# Antibody mutations against an EthD family reductase

The target is an EthD family reductase from an Alphaproteobacteria bacterium. Its site is largely helical, with adjoining loops and strands, and mixes charged side chains with small nonpolar patches.

Target sequence: MTHAFVVQLHIPAEHEAEFNRVYDTEHFPMLSKVPGVRSAARYRLEHSTVPGMQRYLTIYELDSPDVMKSAAWEKAGAYGDWATNIRPLLTSRHHSVFERIA

Starting antibody Fv: VH: QVQLQQSGPRLVRPSQTLSLTCAISGDSSSIFSYEVSWIRQSPSRGLEWLGRTYSSSPGGDDYAVSVKSRITVNPDTSRNQFTLQLNSVTPEDTALYYCARPDLFGDDSNYYFDYWGQGTLVTVSS VL: QSALTQPASVSGSPGQSITISCTGTSSDVDKIAIVSWYQQHPDKAPKVLLYEIRRRPSGVSSRFSGSKSGNTASLTISGLQAEDQADYHCSSFNIDGGFVFGGGTKLTVL

Here is the predicted structure of the unmutated complex.
């Protein structure tokens, strides 16, 4: 049974370019290669009925929630500038795990 | 509330294997496998992370370079227990040993230790 | 030698603010980003005060705050109180070698 790890992030406009650069060139590729990640995609918000919805979404399809507790996942998440330079600048973040039911 | 309870011998002779057990209890239901790290403390070295393992598949273990050749951390998820084994001990392995782990439900951070055992002072001497 | 350098001791009077530093020895100045701080009273296990540089777990006083500049993380304790007298440890996740701790700082409240 697969799971979706859903990441919703918001960052001030003045940091968006660097956020996307580091996400696209370091953080997202590194996490996408972790054993147990079946697929991954990033999205930018086009519309929401929820005021203040985060502008960025990432969905990782995982073999198991335990993929996020693996040493490989932790090392990938710490790689490069993401943890050092980007995470401190995030103003909103939500993380959810969904079980696939269809 | 999650609690980590340690047990094991407090005196070990040089060249033998130090073996400590960490048992997890409390309201710890999770969709995640458990993980445990072992950390020791001595006056000369302060806190020193030794290694960790997860209850999930092989390849998740990490060990500190200083002990990598001598250490194993073994899960027993059927008993909610983790065992540290440190082979070929010397008096320099005398320390207060802790087991510790992160909060399983945090904001995806596995980079800190939220829960700690009570500590076990192990003396290595003949 | 620890990979993270802390002062051995710091002191302050009740009501003052004090700061404890934690400096990495990495050649990459910005590698100290996943820093946590622990308070340890005598005969007790460490207790996490801050994670991810400055985030506080539930139940930790806002008198404890954290920051980072270059390769140095800092813990600041404002409104110093007698019960703050303890040892303080920083730690970081090192992608090459797991978790590392600083040497510890003994805080004395005068």
């Amino acid at each position: 049974m697969t799971h979706a790890f859903v990441v919703q992030l918001h960052i001030p406009a003045e940091h968006e370019a660097e956020f996307n650069r580091v996400y696209d060139t370091e953080h997202f590729p590194m996490l996408s290669k972790v054993p147990g990640v079946r697929s991954a995609a990033r999205y930018r918000l086009e519309h929401s009925t929820v005021p203040g919805m985060q502008r960025y979404l990432t969905i990782y399809e995982l073999d198991s929630p335990d993929v996020m507790k693996s040493a490989a996942w932790e090392k990938a998440g710490a790689y490069g500038d993401w943890a050092t330079n980007i995470r401190p600048l995030l103003t909103s973040r939500h993380h959810s795990v969904f079980e696939r039911i269809a | 509330q999650v609690q980590l309870q340690q047990s094991g011998p407090r005196l070990v002779r040089p060249s033998q294997t130090l073996s400590l057990t960490c048992a997890i209890s409390g309201d710890s239901s999770s969709i995640f496998s458990y993980e445990v790290s072992w950390i020791r403390q001595s006056p000369s070295r302060g806190l020193e992370w030794l290694g960790r393992t997860y209850s999930s598949s092989p390849g998740g273990d990490d060990y500190a370079v200083s002990v990598k050749s001598r250490i194993t951390v073994n899960p027993d998820t059927s008993r909610n227990q983790f065992t540290l084994q440190l082979n070929s001990v010397t008096p320099e392995d005398t320390a207060l040993y802790y087991c510790a782990r992160p909060d399983l439900f945090g904001d995806d951070s596995n980079y800190y230790f939220d829960y700690w055992g009570q500590g076990t002072l192990v003396t290595v001497s003949s | 030698q620890s990979a993270l350098t802390q002062p051995a001791s710091v002191s302050g009077s009740p009501g003052q603010s004090i700061t404890i530093s934690c400096t990495g020895t990495s050649s990459d100045v910005d590698k100290i980003a996943i820093v946590s701080w622990y308070q340890q009273h005598p005969d007790k296990a460490p207790k996490v005060l801050l994670y991810e540089i400055r985030r506080r777990p539930s139940g930790v006083s806002s008198r404890f705050s954290g920051s980072k500049s270059g390769n140095t993380a800092s813990l600041t304790i404002s409104g110093l109180q007698a019960e703050d007298q303890a040892d303080y440890h920083c730690s970081s996740f090192n992608i090459d070698g797991g978790f590392v701790f600083g040497g510890g700082t003994k805080l004395t409240v005068l």

Binder residues are marked heavy or light, and numbering runs sequentially along each chain. Every structure and binding outcome here is computed rather than measured. Each mutant is made from, and compared with, the best design so far, called the parent.

## Mutant 1

Problem: Heavy Ser33, in CDR-H1, hydrogen-bonds to target Asp66 through both backbone and side chain. Say whether Ser33 to Glu raises binding.

Solution: It doesn't; predicted binding falls. No reliable pose emerges, but glutamate probably repels the negatively charged aspartate.

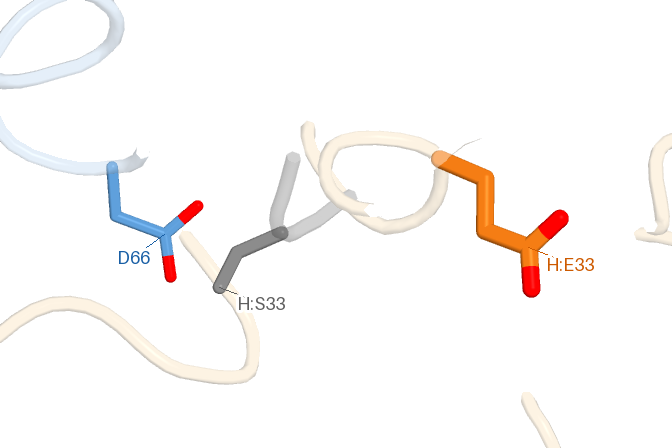
Heavy Ser33 (gray) to Glu (orange), overlaid on the parent's pose beside target Asp66 (blue). Only one of the repeated predictions is pictured each time, with dashes for its possible hydrogen bonds; a bond that most other predictions lack is treated as absent in the text.

## Mutant 2

Problem: Heavy Asn110, in CDR-H3, hydrogen-bonds to target Lys69, Glu74 and the Met68 backbone. Light Phe93, in CDR-L3, rests against target Glu74, Lys75 and Ala78. With Asn110 to His and Phe93 to Val, does the binder become less sticky?

Solution: Yes, it is predicted to be less sticky, and its placement is uncertain. Disrupted hydrogen bonds, lost aromatic packing or both could be responsible.

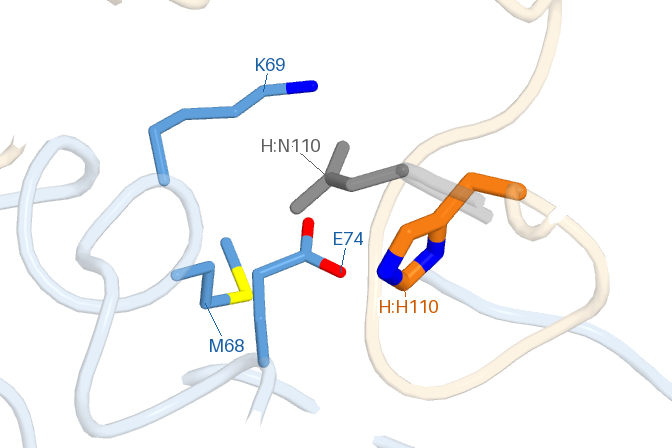
Heavy Asn110 to His, with target Met68, Lys69 and Glu74.

## Mutant 3

Problem: In CDR-L1, light Lys31 makes no lasting contact, while light Ala33 grazes target Ala83 and Thr84. What do Lys31 to Ser and Ala33 to Leu do to the strength of the complex?

Solution: Nothing notable is predicted, so the parent stays. Serine finds no partner and leucine only brushes target Thr84, suggesting that both are peripheral.

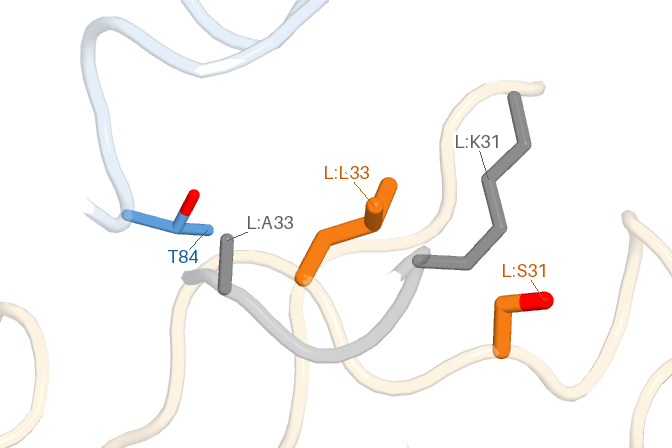
Light Lys31 to Ser and Ala33 to Leu near target Thr84, with the parent overlaid on the mutant's pose.

## Mutant 4

Problem: Heavy Asn110 bonds to target Met68, Lys69 and Glu74. Does Asn110 to Ile bring about stronger binding than the parent's?

Solution: No, modelled binding weakens, with no dependable pose. Isoleucine's side chain cannot hydrogen-bond, which likely suits this polar spot poorly.

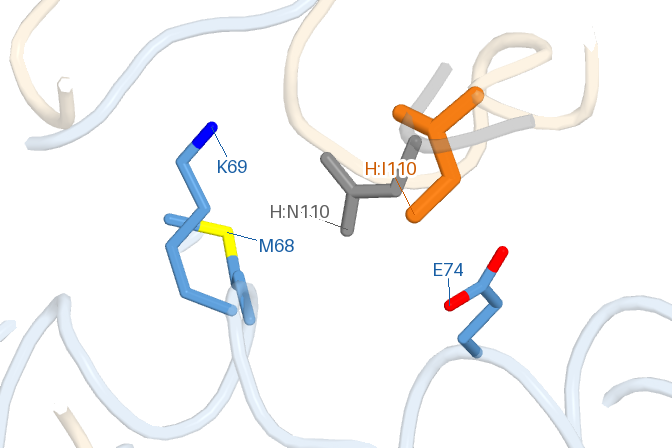
Heavy Asn110 to Ile, with target Met68, Lys69 and Glu74.

## Mutant 5

Problem: Heavy Phe32, in CDR-H1, lies against target Pro65, Met68 and Lys69. Is Phe32 to Gly tolerated without loss of affinity?

Solution: No, predicted affinity drops, and the arrangement is unresolved. Removing the ring probably uncovers a nonpolar patch and loosens the loop.

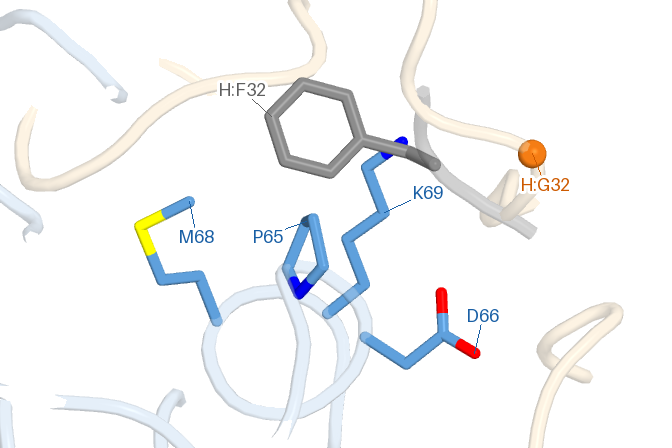
Heavy Phe32 to Gly, with target Pro65, Asp66, Met68 and Lys69.

## Mutant 6

Problem: Light Ile95, in CDR-L3, touches target Tyr79. Say whether Ile95 to Pro raises binding.

Solution: It does, by a large predicted margin, and this becomes the parent. Proline sits against target Lys75 and Ala78 instead. Heavy Tyr54 gains packing with target Ala71 and Glu74, and heavy Pro58 with target Val67, although heavy Asn110 loses its bond to target Met68. A more compact residue may let both chains settle closer.

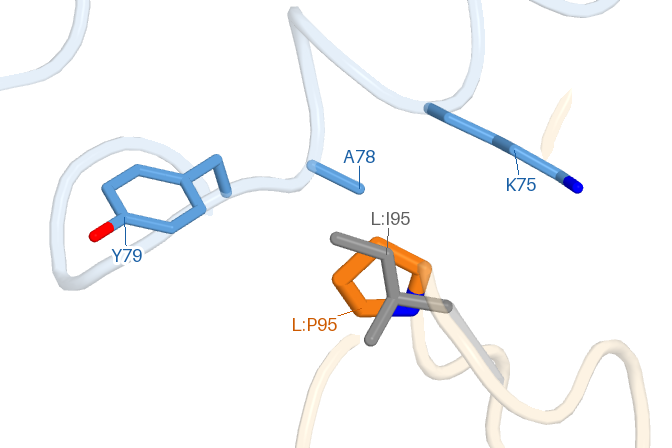
Light Ile95 to Pro, with target Lys75, Ala78 and Tyr79.

## Mutant 7

Problem: Heavy Ser33 bonds to target Asp66, and light Ile34, in CDR-L1, contacts target Ala78 and Ala83. With Ser33 to Met and Ile34 to Leu, does the binder become less sticky?

Solution: Yes, far less sticky in the prediction, which yields no clear pose. Methionine lacks serine's hydroxyl and may crowd the aspartate, though neither mutation is isolated.

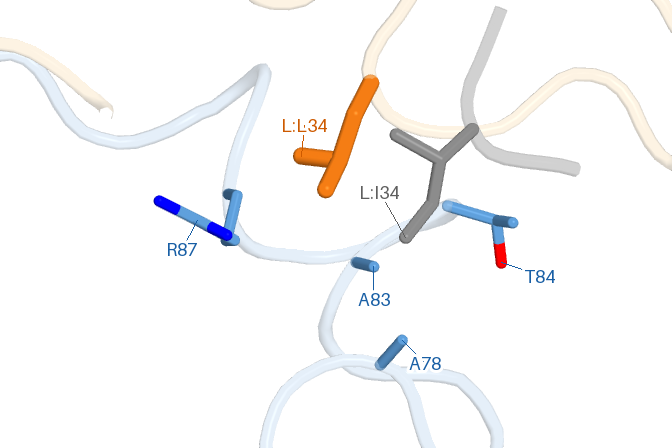
Light Ile34 to Leu, with target Ala78, Ala83, Thr84 and Arg87.

## Mutant 8

Problem: Heavy Glu35, in CDR-H1, lies near the like-charged target Glu74. Heavy Ser109, in CDR-H3, has no stable contact. What do Glu35 to Ser and Ser109 to Gly do to the complex?

Solution: They are predicted to strengthen it, and both carry forward. The new serine makes no lasting contact, while glycine skims target Met68, Lys69 and Glu74. Among other shifts, heavy Tyr54 gains a bond to the target Ala71 backbone but loses packing against target Glu74. Relieved repulsion is a plausible cause, though glycine's flexibility may also contribute.

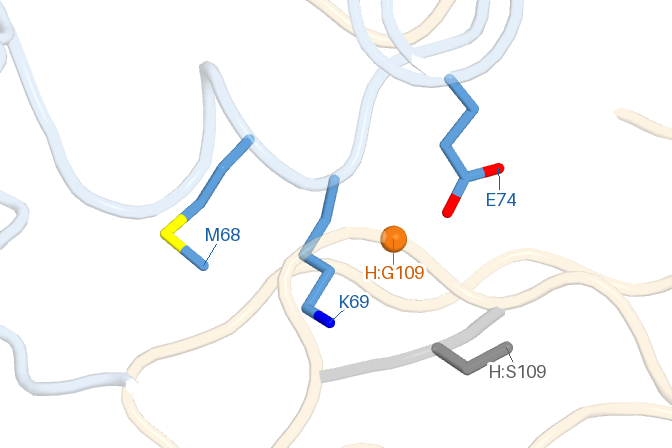
Heavy Ser109 to Gly near target Met68, Lys69 and Glu74, with the parent overlaid on the mutant's pose.

## Mutant 9

Problem: Light Arg55, in CDR-L2, sits near another positive charge, target Arg93. Does Arg55 to Met bring about stronger binding?

Solution: No; computed binding roughly matches the parent, which is kept. Methionine removes the charge but gains no steady contact. Perhaps water already screens this repulsion.

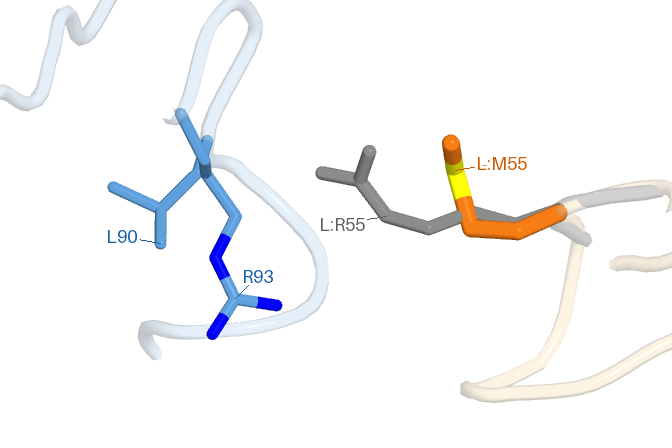
Light Arg55 to Met, with target Leu90 and Arg93.

## Mutant 10

Problem: The backbone of heavy Asp107, in CDR-H3, bonds to target Lys69, and light Pro95 meets target Lys75 and Ala78. Are Asp107 to Thr and Pro95 to Asp tolerated?

Solution: No, much predicted affinity is lost. Threonine bonds to and rests against target His95, while the new aspartate keeps only target Ala78. The salt bridge from heavy Arg52 to target Glu74 also disappears, suggesting that one or both mutations shift the wider interface.

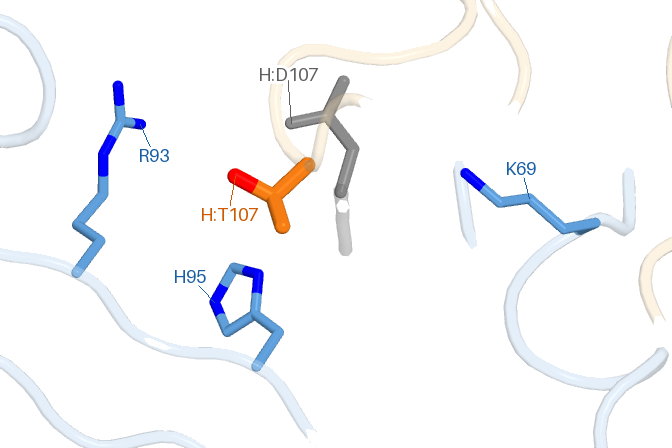
Heavy Asp107 to Thr, with target Lys69, Arg93 and His95.

## Mutant 11

Problem: Heavy Ser33 contacts target Asp66. Heavy Tyr111, in CDR-H3, covers target Glu74 and Ala78 and bonds to the former's backbone. Say whether Ser33 to Asp with Tyr111 to Lys raises binding.

Solution: It doesn't; predicted binding falls sharply, leaving no trustworthy pose. Repulsion between aspartates and loss of the aromatic ring are both plausible causes.

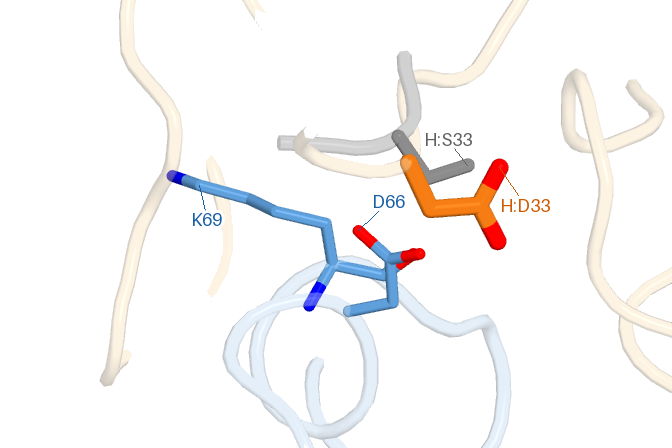
Heavy Ser33 to Asp, overlaid on the parent's pose beside target Asp66 and Lys69.

## Mutant 12

Problem: Heavy Tyr54, in CDR-H2, spans target Lys69, Ser70 and Ala71, hydrogen-bonding to target Glu74 and the Ala71 backbone. Light Arg55 neighbors target Arg93. With Tyr54 to Val and Arg55 to Trp, does the binder become less sticky?

Solution: Yes, it is expected to be much less sticky. Valine reaches only target Lys69, and heavy Pro58 loses its packing. Tryptophan lies against target Leu90 and Arg93, but apparently does not compensate, and may itself disturb the fit.

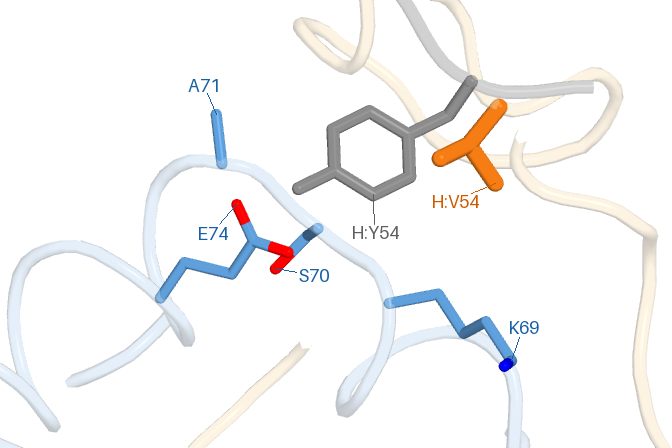
Heavy Tyr54 to Val, with target Lys69, Ser70, Ala71 and Glu74.

## Mutant 13

Problem: Heavy Pro58, in CDR-H2, touches target Asp66 and Val67. What does Pro58 to Phe do to the strength of the complex?

Solution: Nothing notable in the prediction, and the parent stands. The ring additionally reaches target Asp63 and Ser64, while heavy Tyr111 loses target Ala78. Covering polar residues with a nonpolar ring probably earns little.

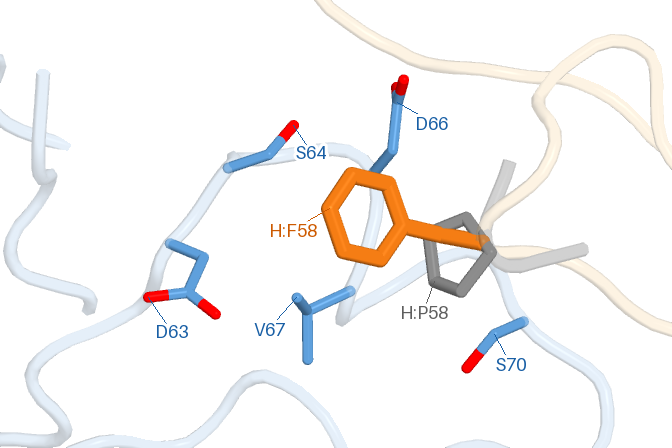
Heavy Pro58 to Phe, with target Asp63, Ser64, Asp66 and Val67.

## Mutant 14

Problem: Heavy Ser56, in CDR-H2, hydrogen-bonds to target Asp66. Light Glu52, in CDR-L2, forms salt bridges with target Arg87 and Arg93. Do Ser56 to Asp and Glu52 to Trp bring about stronger binding?

Solution: No, modelled binding weakens greatly, and placement is unreliable. Both mutations likely spoil charge matching: one sets acid beside acid, and the other removes the arginines' shared partner.

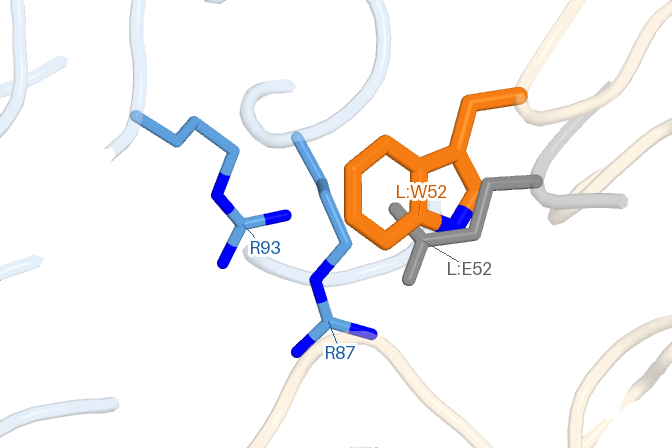
Light Glu52 to Trp, with target Arg87 and Arg93.

## Mutant 15

Problem: Heavy Gly59, in CDR-H2, shares a backbone-to-backbone hydrogen bond with target Ala71. Is Gly59 to Pro tolerated?

Solution: No, predicted affinity drops steeply. Proline holds no steady contact, and neighboring heavy Pro58 leaves target Asp66 and Val67. Proline lacks an amide hydrogen and restricts backbone angles, so it probably distorts the loop.

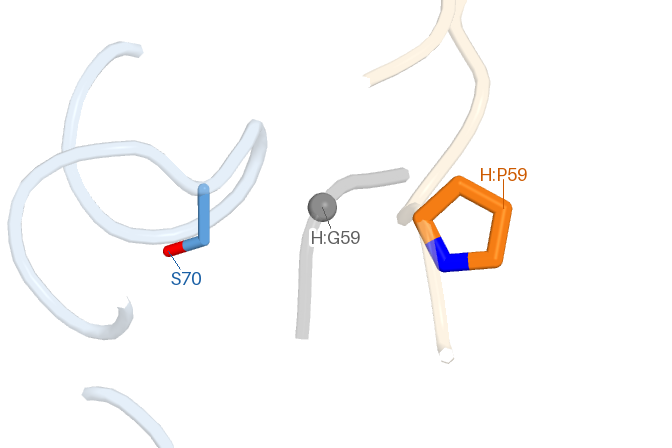
Heavy Gly59 to Pro, with target Ser70.

## Mutant 16

Problem: Light Lys31 now grazes target Thr84, and light Glu52 pairs with target Arg87 and Arg93. Say whether Lys31 to Ser with Glu52 to Gln raises binding.

Solution: It doesn't; computed binding is far lower, without a settled pose. Since Mutant 3 tolerates the same serine, suspicion falls on glutamate's lost charge, though this pair cannot prove it.

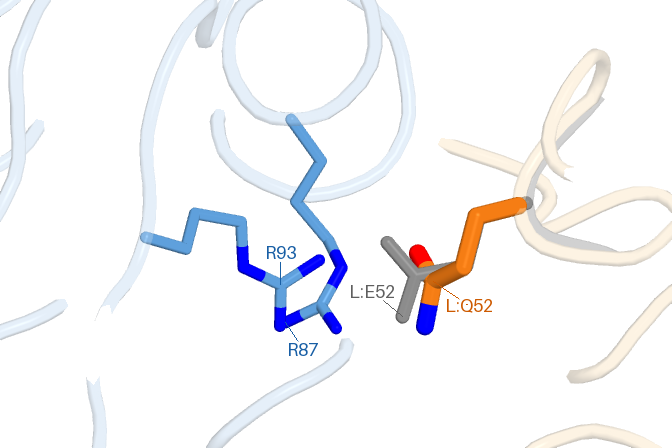
Light Glu52 to Gln, overlaid on the parent's pose beside target Arg87 and Arg93.

## Mutant 17

Problem: Light Ile34 contacts target Ala78, Ala83 and Arg87, and light Pro95 meets target Lys75 and Ala78. With Ile34 to Leu and Pro95 to Val, does the binder become less sticky?

Solution: No, it is predicted to be about equally sticky, and the parent remains. Leucine keeps target Ala78 and Arg87, light Ala33 takes up target Ala83, and valine only brushes target Lys75, Ala78 and Tyr79. The mutations may each be neutral or may offset one another.

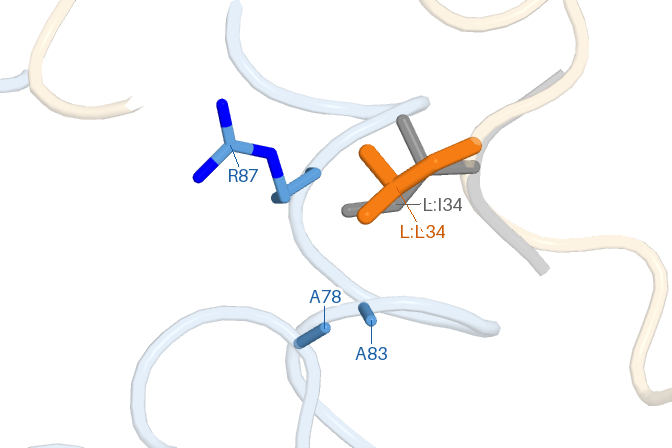
Light Ile34 to Leu, with target Ala78, Ala83 and Arg87.

## Mutant 18

Problem: Light Ile34 touches target Ala78, Ala83 and Arg87, while light Gly97, in CDR-L3, has no regular target partner. What do Ile34 to Leu and Gly97 to Leu do to the complex?

Solution: They are predicted to strengthen it, and both are kept. Light Leu34 contacts target Ala78 and Arg87, and light Ala33 settles against target Ala83 and Thr84. Light Leu97 makes no lasting target contact, so the contacts do not fully explain the difference from Mutant 17.

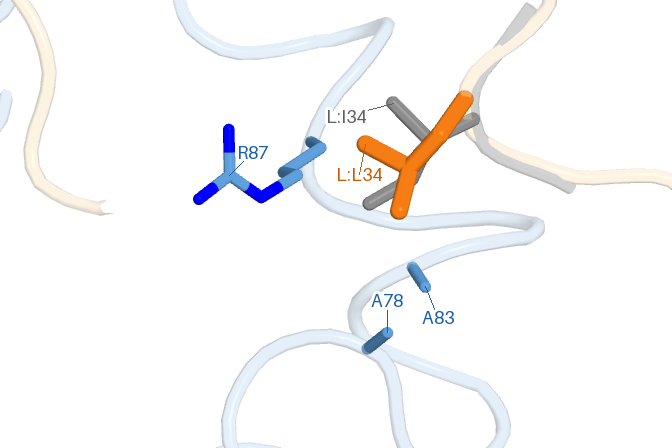
Light Ile34 to Leu, with target Ala78, Ala83 and Arg87.

## What this target wants

Mutant 18 is the best design, with a confidently modelled interface and far better predicted binding than the start. It carries heavy Glu35 to Ser and Ser109 to Gly, plus light Ile34 to Leu, Ile95 to Pro and Gly97 to Leu.

Final sequence: VH: QVQLQQSGPRLVRPSQTLSLTCAISGDSSSIFSYSVSWIRQSPSRGLEWLGRTYSSSPGGDDYAVSVKSRITVNPDTSRNQFTLQLNSVTPEDTALYYCARPDLFGDDGNYYFDYWGQGTLVTVSS VL: QSALTQPASVSGSPGQSITISCTGTSSDVDKIALVSWYQQHPDKAPKVLLYEIRRRPSGVSSRFSGSKSGNTASLTISGLQAEDQADYHCSSFNPDLGFVFGGGTKLTVL

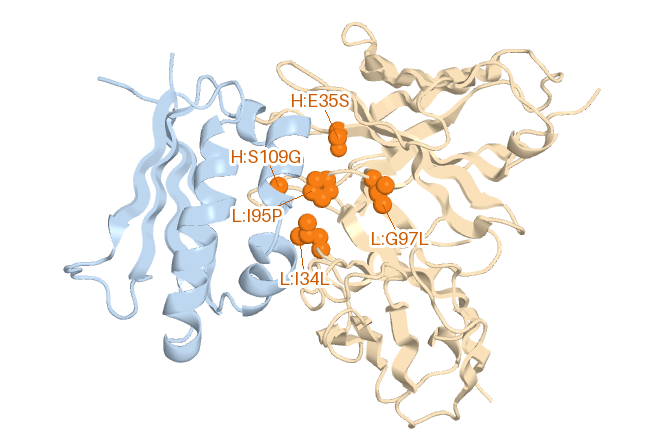
The final complex, with the target pale blue, the binder pale orange and side chains that differ from the start as orange spheres.

The predictions favor matched charges: light Glu52 facing target Arg87 and Arg93, heavy Asp108 facing target Arg87, heavy Arg52 facing target Glu74, and heavy Asp62 facing target Lys75. They favor small, neutral hydrogen-bonding residues at heavy 33, 56 and 110, and glycine at heavy 59. Aromatic rings at heavy 32, 54 and 111 and light 93 supply packing, alongside aliphatic light 34 and a compact nonpolar residue, such as proline, at light 95. Several of these preferences rest only on modelled contacts or paired mutations.

The predictions argue against placing acids beside target Asp66 and probably Glu74, enlarging heavy 33, stripping the aromatic rings or neutralizing light 52. Extra contact alone, as at heavy 58, need not improve predicted binding.